A minibinder against a YraN family protein

A tyrosine projects from a helix of the YraN family protein of Frisingicoccus sp., amid a nonpolar patch bordered by charged side chains. A 74-residue minibinder lays two helices across this site. All structures and effects described here are a structural model's predictions, unverified by experiment.

Target sequence: MNTRKVGKIYEDAAEDYLNSKGYQTLEKNYHCRYGEIDLIVRSEEGVVVFVEVKGRSKTNWGEPAEAVTPLKQKKILRTAQDYIYKSRLNTETEYRFDVITFDRGRMEHIENAFC

Starting binder: DEEKDEKIMVKKFKNLIKAIEEIVDEGEIDKEEKEDIFDAVEPAMKKIAQEVPSKKLQELVQAFMAKKKAALAQ

The predicted pose of the binder on its target:
């Protein structure tokens, strides 16, 4: 219960930050049978960005935010493909995968974190 | 455009502060979790206030900091 509420606060803060930088929210917590993507946004340049939001949880107290593992990256990629198909996005649309981390009072936006 | 962006972001800041208040006031989390939440949100709000110049946003950052101080004191 509390972990879900806390995770939502991290995601909302990340979304607000991205919106302040000119990104437009397309979807939040998109999920399909392959996985889930925390945020899907569009940059001012028209790039569709799939964002993973990483924060410390109570179970990881004292540890740095973990990198997105290759397995998690694959799940995000397949979920993004599902989104692109269902949303009927133009085949010329550029896509990017970003990570936003919240770690020990620092927020970091890592563009092109994986592909 | 700038006025619209300010209004949207002011509402978002108020919603974030309200969400944190609800969690903190419900007493469902301990002091370490309270500090973790405030520490996660604080840099995001400050970065946003640097990007979107607004007296209202600065006041909301100050209100957020006051709530953080009060919550961590007890």
């Amino acid at each position: 219960m509390n972990t879900r509420k806390v995770g939502k606060i991290y995601e909302d803060a990340a979304e607000d930050y991205l919106n302040s930088k000119g990104y437009q929210t397309l979807e939040k917590n998109y999920h399909c049978r392959y996985g889930e993507i925390d945020l899907i946004v569009r940059s001012e340049e028209g790039v569709v960005v799939f964002v993973e939001v990483k924060g410390r949880s109570k179970t990881n107290w004292g540890e740095p935010a973990e990198a997105v593992t290759p397995l998690k990256q694959k799940k995000i990629l397949r979920t993004a493909q599902d989104y692109i198909y269902k949303s009927r996005l133009n085949t010329e649309t550029e896509y990017r995968f970003d990570v936003i981390t919240f770690d020990r009072g620092r927020m970091e936006h890592i563009e092109n974190a994986f592909c | 455009d700038e006025e619209k962006d300010e209004k949207i972001m002011v509402k978002k800041f108020k919603n974030l502060i309200k969400a944190i208040e609800e969690i903190v006031d419900e007493g469902e989390i301990d002091k370490e979790e309270k500090e973790d939440i405030f520490d996660a949100v604080e840099p995001a709000m400050k970065k946003i206030a640097q990007e979107v110049p607004s007296k209202k946003l600065q006041e909301l950052v100050q209100a957020f900091m006051a709530k953080k101080k009060a919550a961590l004191a007890q």

Each variant is compared with the baseline, the best design so far, and every swap is in the binder.

The first variant puts glutamate in place of Leu16 and Ala44, both against target Ala13, and tyrosine in place of Ile37, against target Val6 and Ile9. The predicted result is a large impairment. No reliable pose emerges, perhaps because charges are forced onto a nonpolar surface.

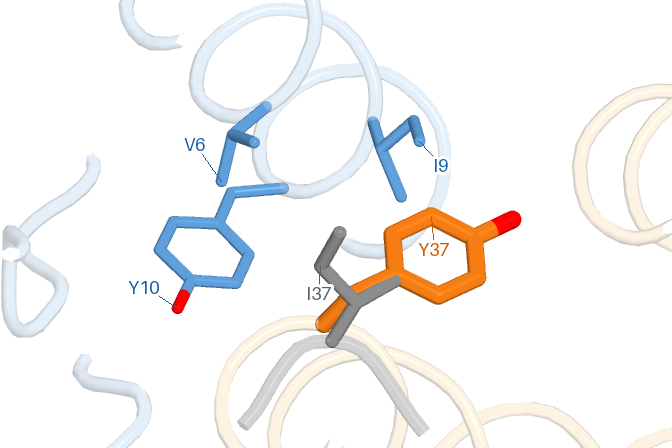
Tyrosine (orange) in place of Ile37 (gray), overlaid on the earlier pose, with target Val6, Ile9 and Tyr10 (blue). Dashes in these pictures mark polar contacts in a single prediction; a bond that most other predictions lack is treated as absent in the text.

Next, histidine replaces Asp5, which has no steady partner, and methionine replaces Ile37, on target Val6 and Ile9. The pair appears to improve modelled binding and is kept. His5 hydrogen-bonds to the backbone of target Ser20, a plausible source of the gain, while flexible Met37 preserves the nonpolar contacts.

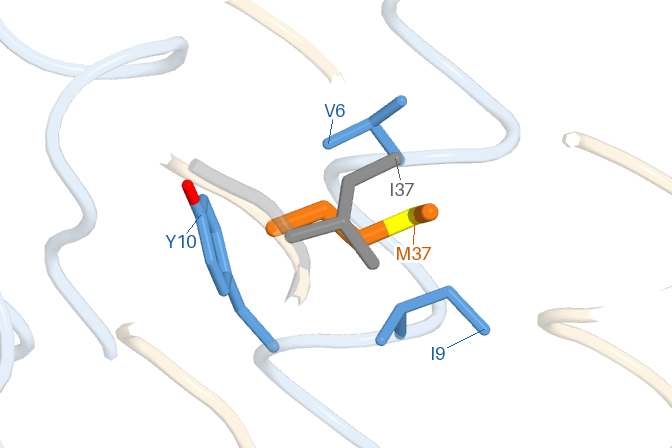
Methionine in place of Ile37, near target Val6, Ile9 and Tyr10.

Arginine replaces Lys12, on target Asp16 and Asn19; valine replaces Asp36, grazing target Tyr10; and glutamine replaces Ala40, on target Tyr10 and Phe102. According to the model, binding increases, and all three are kept. Arg12 adds a salt bridge to target Glu15, Val36 meets target Ser57 and Trp61, and Gln40 hydrogen-bonds to the target backbone at Arg56 and Asp103. The wider footprint probably helps.

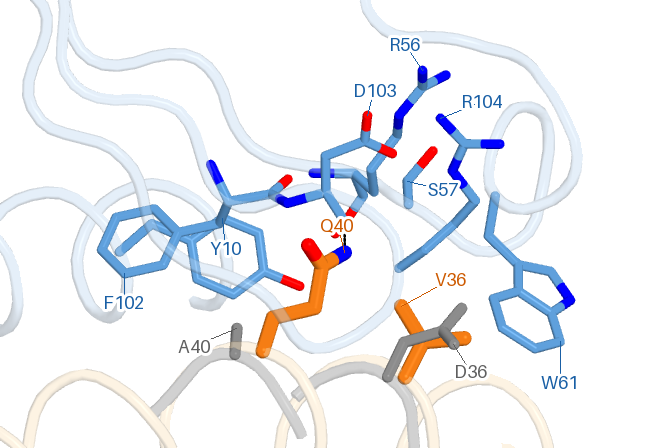
Glutamine and valine in place of Ala40 and Asp36, near target Tyr10, Arg56 and Trp61.

Glutamate replaces Asp30 and glutamine replaces Glu51, the salt-bridge partners of target Lys58 and Lys21, while proline replaces Val36, on target Ser57 and Trp61. Predicted engagement is greatly reduced. The binder finds no dependable placement, possibly because proline distorts its second helix.

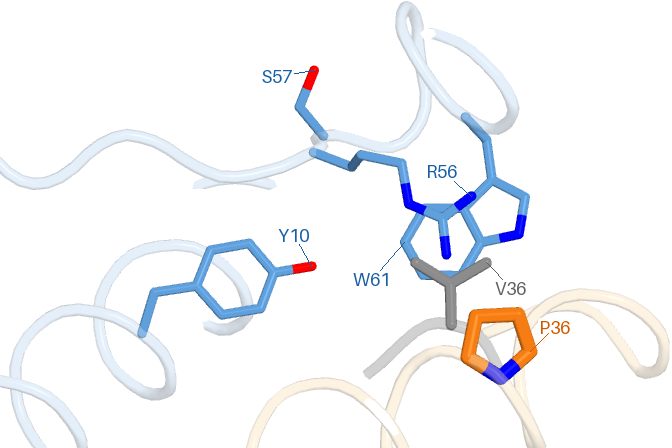
Proline in place of Val36, near target Ser57 and Trp61.

Valine replaces Gln40, which bonds to the target backbone, and tyrosine replaces Glu51, paired with target Lys21. A large impairment is predicted. Both new side chains touch the target, but the hydrogen bonds and salt bridge vanish. Branched valine may also fit poorly against target Tyr10.

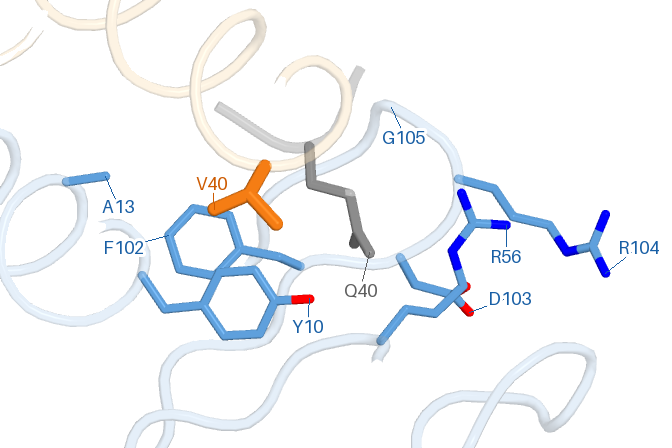
Valine in place of Gln40, near target Tyr10 and Phe102.

Glutamine replaces Met9, on target Asp16, Asn19 and Ser20; tyrosine and methionine replace Leu16 and Ile20, both on target Ile9; and tryptophan replaces Lys47, on target Tyr17 and Met107. The set appears to impair modelled binding severely. With no trustworthy pose, crowding by the larger rings is only a guess.

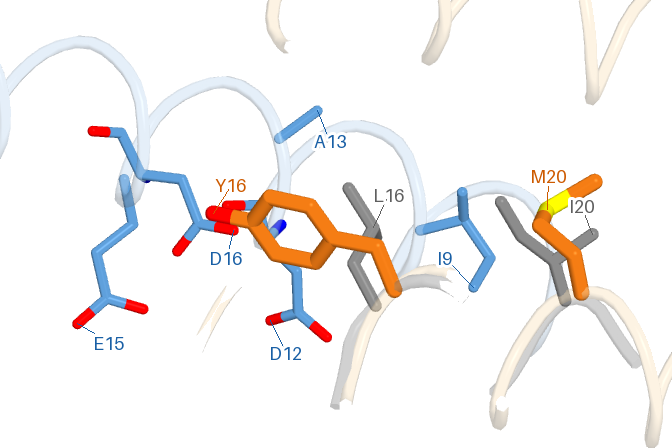
Tyrosine and methionine in place of Leu16 and Ile20, overlaid on the earlier pose, near target Ile9 and Ala13.

Serine replaces Ala44, now against target Met107, and leucine replaces Ile48, on target Asp16, Tyr17 and Ser20. According to the model, binding decreases sharply. Even these modest swaps leave the pose uncertain, suggesting a patch sensitive to shape or polarity.

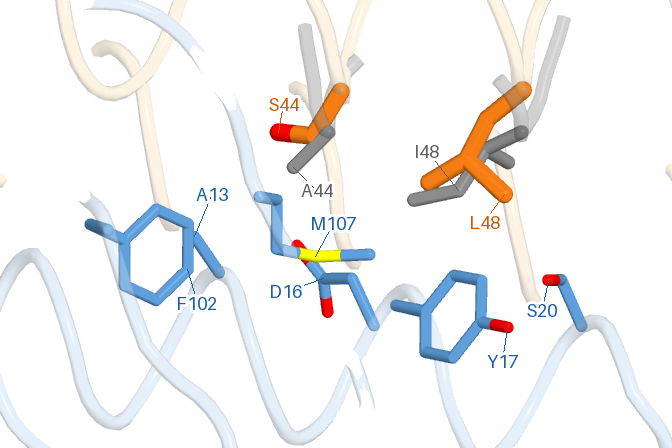
Leucine and serine in place of Ile48 and Ala44, near target Ala13, Tyr17 and Met107.

Glutamine replaces Leu16, on target Ile9 and Ala13, and valine replaces Asp30, paired with target Lys58. Predicted engagement falls far below the baseline. Gln16 hydrogen-bonds to the backbone of target Ile9, apparently poor compensation for the lost nonpolar packing and salt bridge.

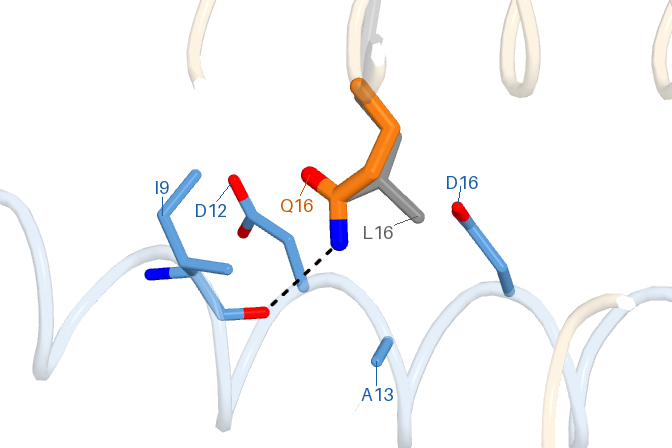
Glutamine in place of Leu16, near target Ile9 and Ala13.

Aspartate returns in place of Val36, on target Ser57 and Trp61, and alanine in place of Gln40, bonded to the target backbone. The prediction is an impairment. The Trp61 contact, the backbone bonds and Asp30's bridge to target Lys58 disappear, which together may explain it.

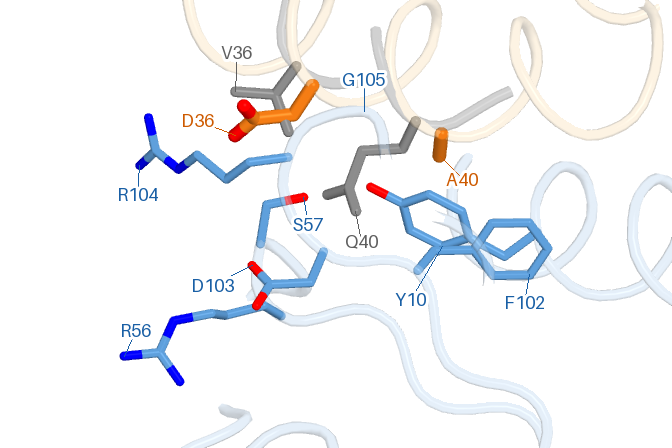
Alanine and aspartate in place of Gln40 and Val36, near target Tyr10, Ser57 and Phe102.

Lysine replaces Arg12, paired with target Glu15 and Asp16, and valine replaces Pro43, on target Gly105, Arg106 and Met107. The swaps appear to improve modelled binding and are kept. Lys12 gives up the Glu15 bridge and Val43 keeps proline's partners, so contacts do not explain the gain. Removing proline may steady the helix.

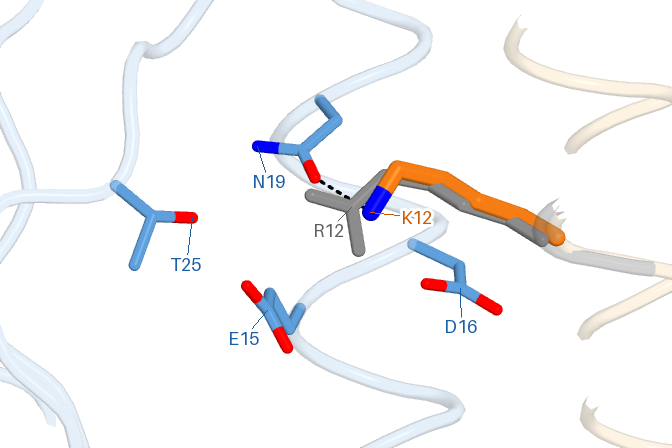
Lysine in place of Arg12, near target Glu15, Asp16 and Asn19.

Phenylalanine replaces Ile8, which lacks a steady contact, and aspartate replaces Val36, on target Trp61. According to the model, binding is essentially unaffected, and the baseline stands. Phe8 reaches target Asn19 while Asp36 loses Trp61, changes that may cancel or may both be minor.

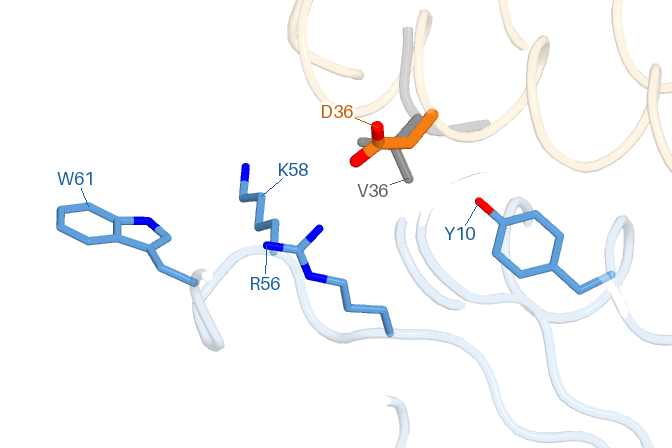
Aspartate in place of Val36, near target Tyr10 and Trp61.

Valines replace Ile20 and Ile23, both on target Ile9, and glutamine replaces Glu33, which brushes target Val6 and Lys58. Predicted engagement is comparable, so the baseline stays. Val20 still meets target Ile9, while Val23 and Gln33 make little contact, suggesting that this edge tolerates trimming.

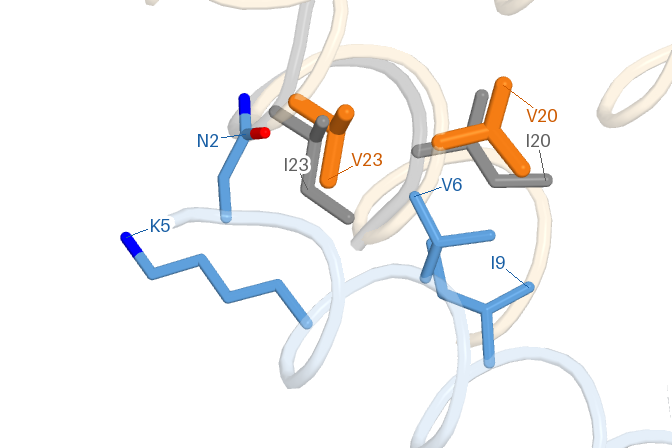
Valines in place of Ile23 and Ile20, near target Lys5 and Ile9.

Tryptophan replaces Ile23, on target Lys5 and Ile9; isoleucine replaces the lightly engaged Glu33; and tyrosine replaces Val36, on target Trp61. A large impairment is predicted. All three make contacts, Tyr36 bonding to the backbone of target Arg104, but Leu16 leaves target Ile9 and Asp30 loses its bridge. The previous variant tolerates those same losses, so added bulk seems the likelier cause.

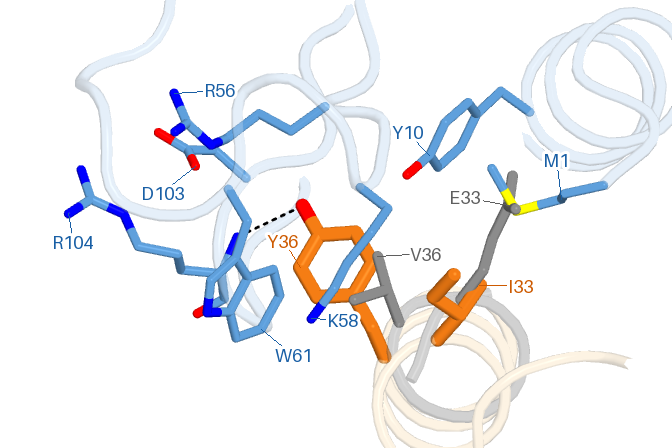
Tyrosine and isoleucine in place of Val36 and Glu33, near target Lys58, Trp61 and Arg104.

Phenylalanine and methionine replace Ile8 and Phe13, neither steadily engaged; valine replaces Ile23, on target Lys5 and Ile9; and alanine replaces Gln40, now hydrogen-bonded to target Tyr10 and Arg56. The set appears to improve modelled binding and becomes the baseline. Phe8 meets target Asn19, Met13 grazes target Asp16, Ala40 rests on target Tyr10 and Phe102, and Lys12 gains a bridge to target Glu15. No single swap can be credited.

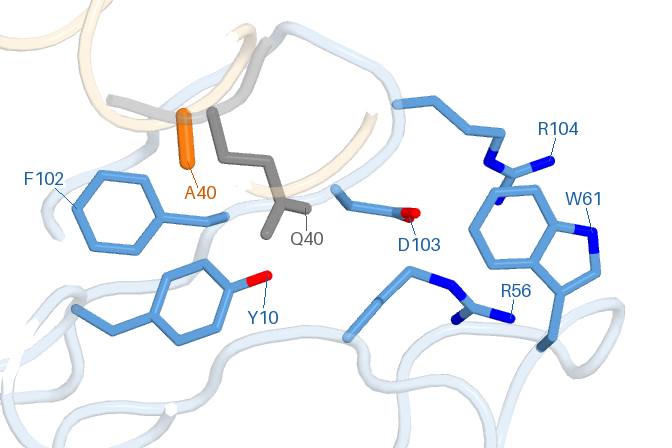
Alanine in place of Gln40, near target Tyr10, Arg56 and Phe102.

Aspartate and leucine replace Glu28 and Ile29, loop residues beside target Asn2, and valine replaces Lys47, on target Tyr17 and Met107. According to the model, binding hardly changes, and the swaps are dropped. Val47 keeps both partners, suggesting that lysine contributes mainly through its hydrocarbon stem.

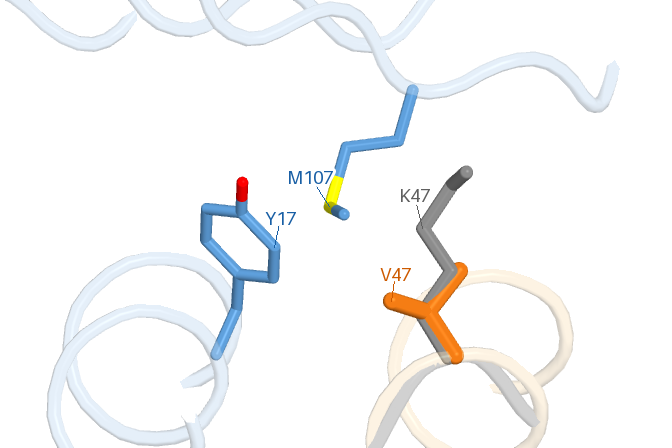
Valine in place of Lys47, near target Tyr17 and Met107.

Tyrosine replaces Glu33, which skims target Val6, Ser57 and Lys58, and glutamine replaces Glu51, on target Ser20 and Lys21. Predicted engagement is comparable, and the baseline holds. Tyr33 lies against target Met1, Val6 and Ser57 without evident benefit. Gln51 keeps its neighbours, so charge there seems dispensable.

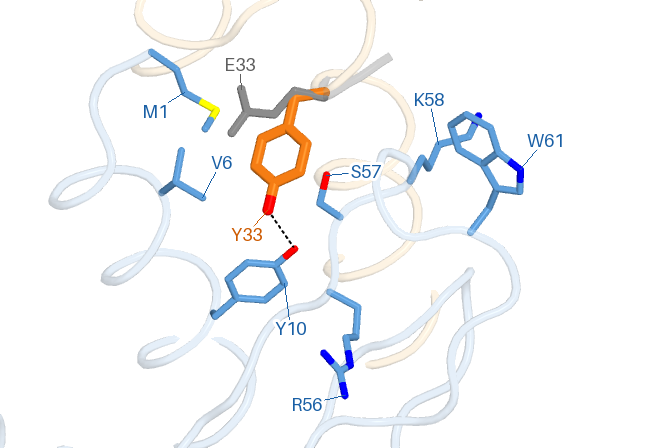
Tyrosine in place of Glu33, near target Met1, Val6 and Ser57.

Arginine replaces Asp39, just touching target Gly105, and proline replaces Ala40, on target Tyr10 and Phe102. The prediction is an impairment. Both retain those partners, but Met37 loses target Ile9, perhaps because proline disturbs the helix.

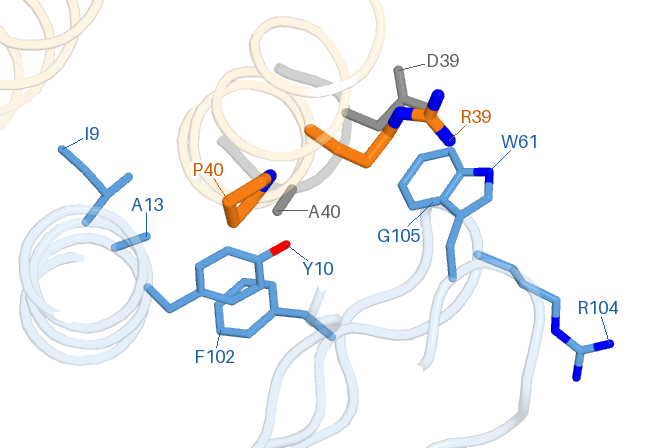
Proline and arginine in place of Ala40 and Asp39, near target Tyr10, Phe102 and Gly105.

The best design carries His5, Phe8, Met13, Val23, Val36, Met37 and Val43. It has a confidently modelled interface and is predicted to bind far better than the start.

Final binder: DEEKHEKFMVKKMKNLIKAIEEVVDEGEIDKEEKEVMFDAVEVAMKKIAQEVPSKKLQELVQAFMAKKKAALAQ

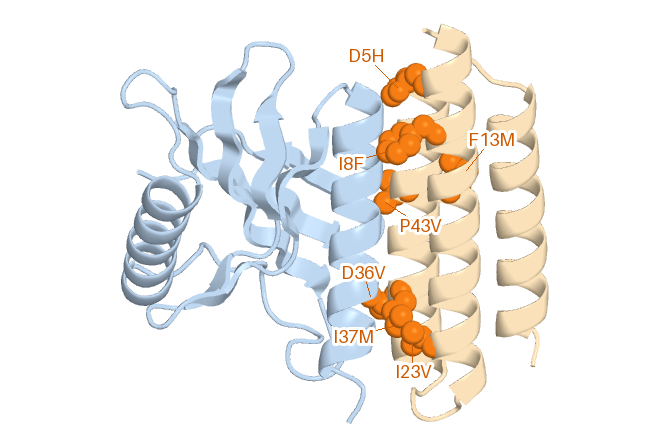
The final complex, with the target pale blue, the binder pale orange and side chains changed from the start as orange spheres.

The predictions favor a close nonpolar fit along the target helix: binder Met37 on Val6 and Ile9, binder Leu16 and Ala44 on Ala13, and binder Ile48 on Tyr17. Polar swaps at binder positions 16 and 44 occur only in much poorer variants, though always alongside other changes. Over target Tyr10 and Phe102, binder position 40 accepts alanine or glutamine, whereas variants with valine or proline lose ground.

Around this core, the predictions favor a positive side chain at binder position 12 facing target Glu15 and Asp16, histidine at 5 beside target Ser20, and valine at 43 against target Met107. Valine at 36 reaches target Trp61 but may not be essential, and position 47 seems to need only a hydrocarbon segment. Binder positions 20 and 23 tolerate shortening. Proline in the second helix and several bulky additions at once are best avoided, since extra contacts alone do not ensure better predicted binding.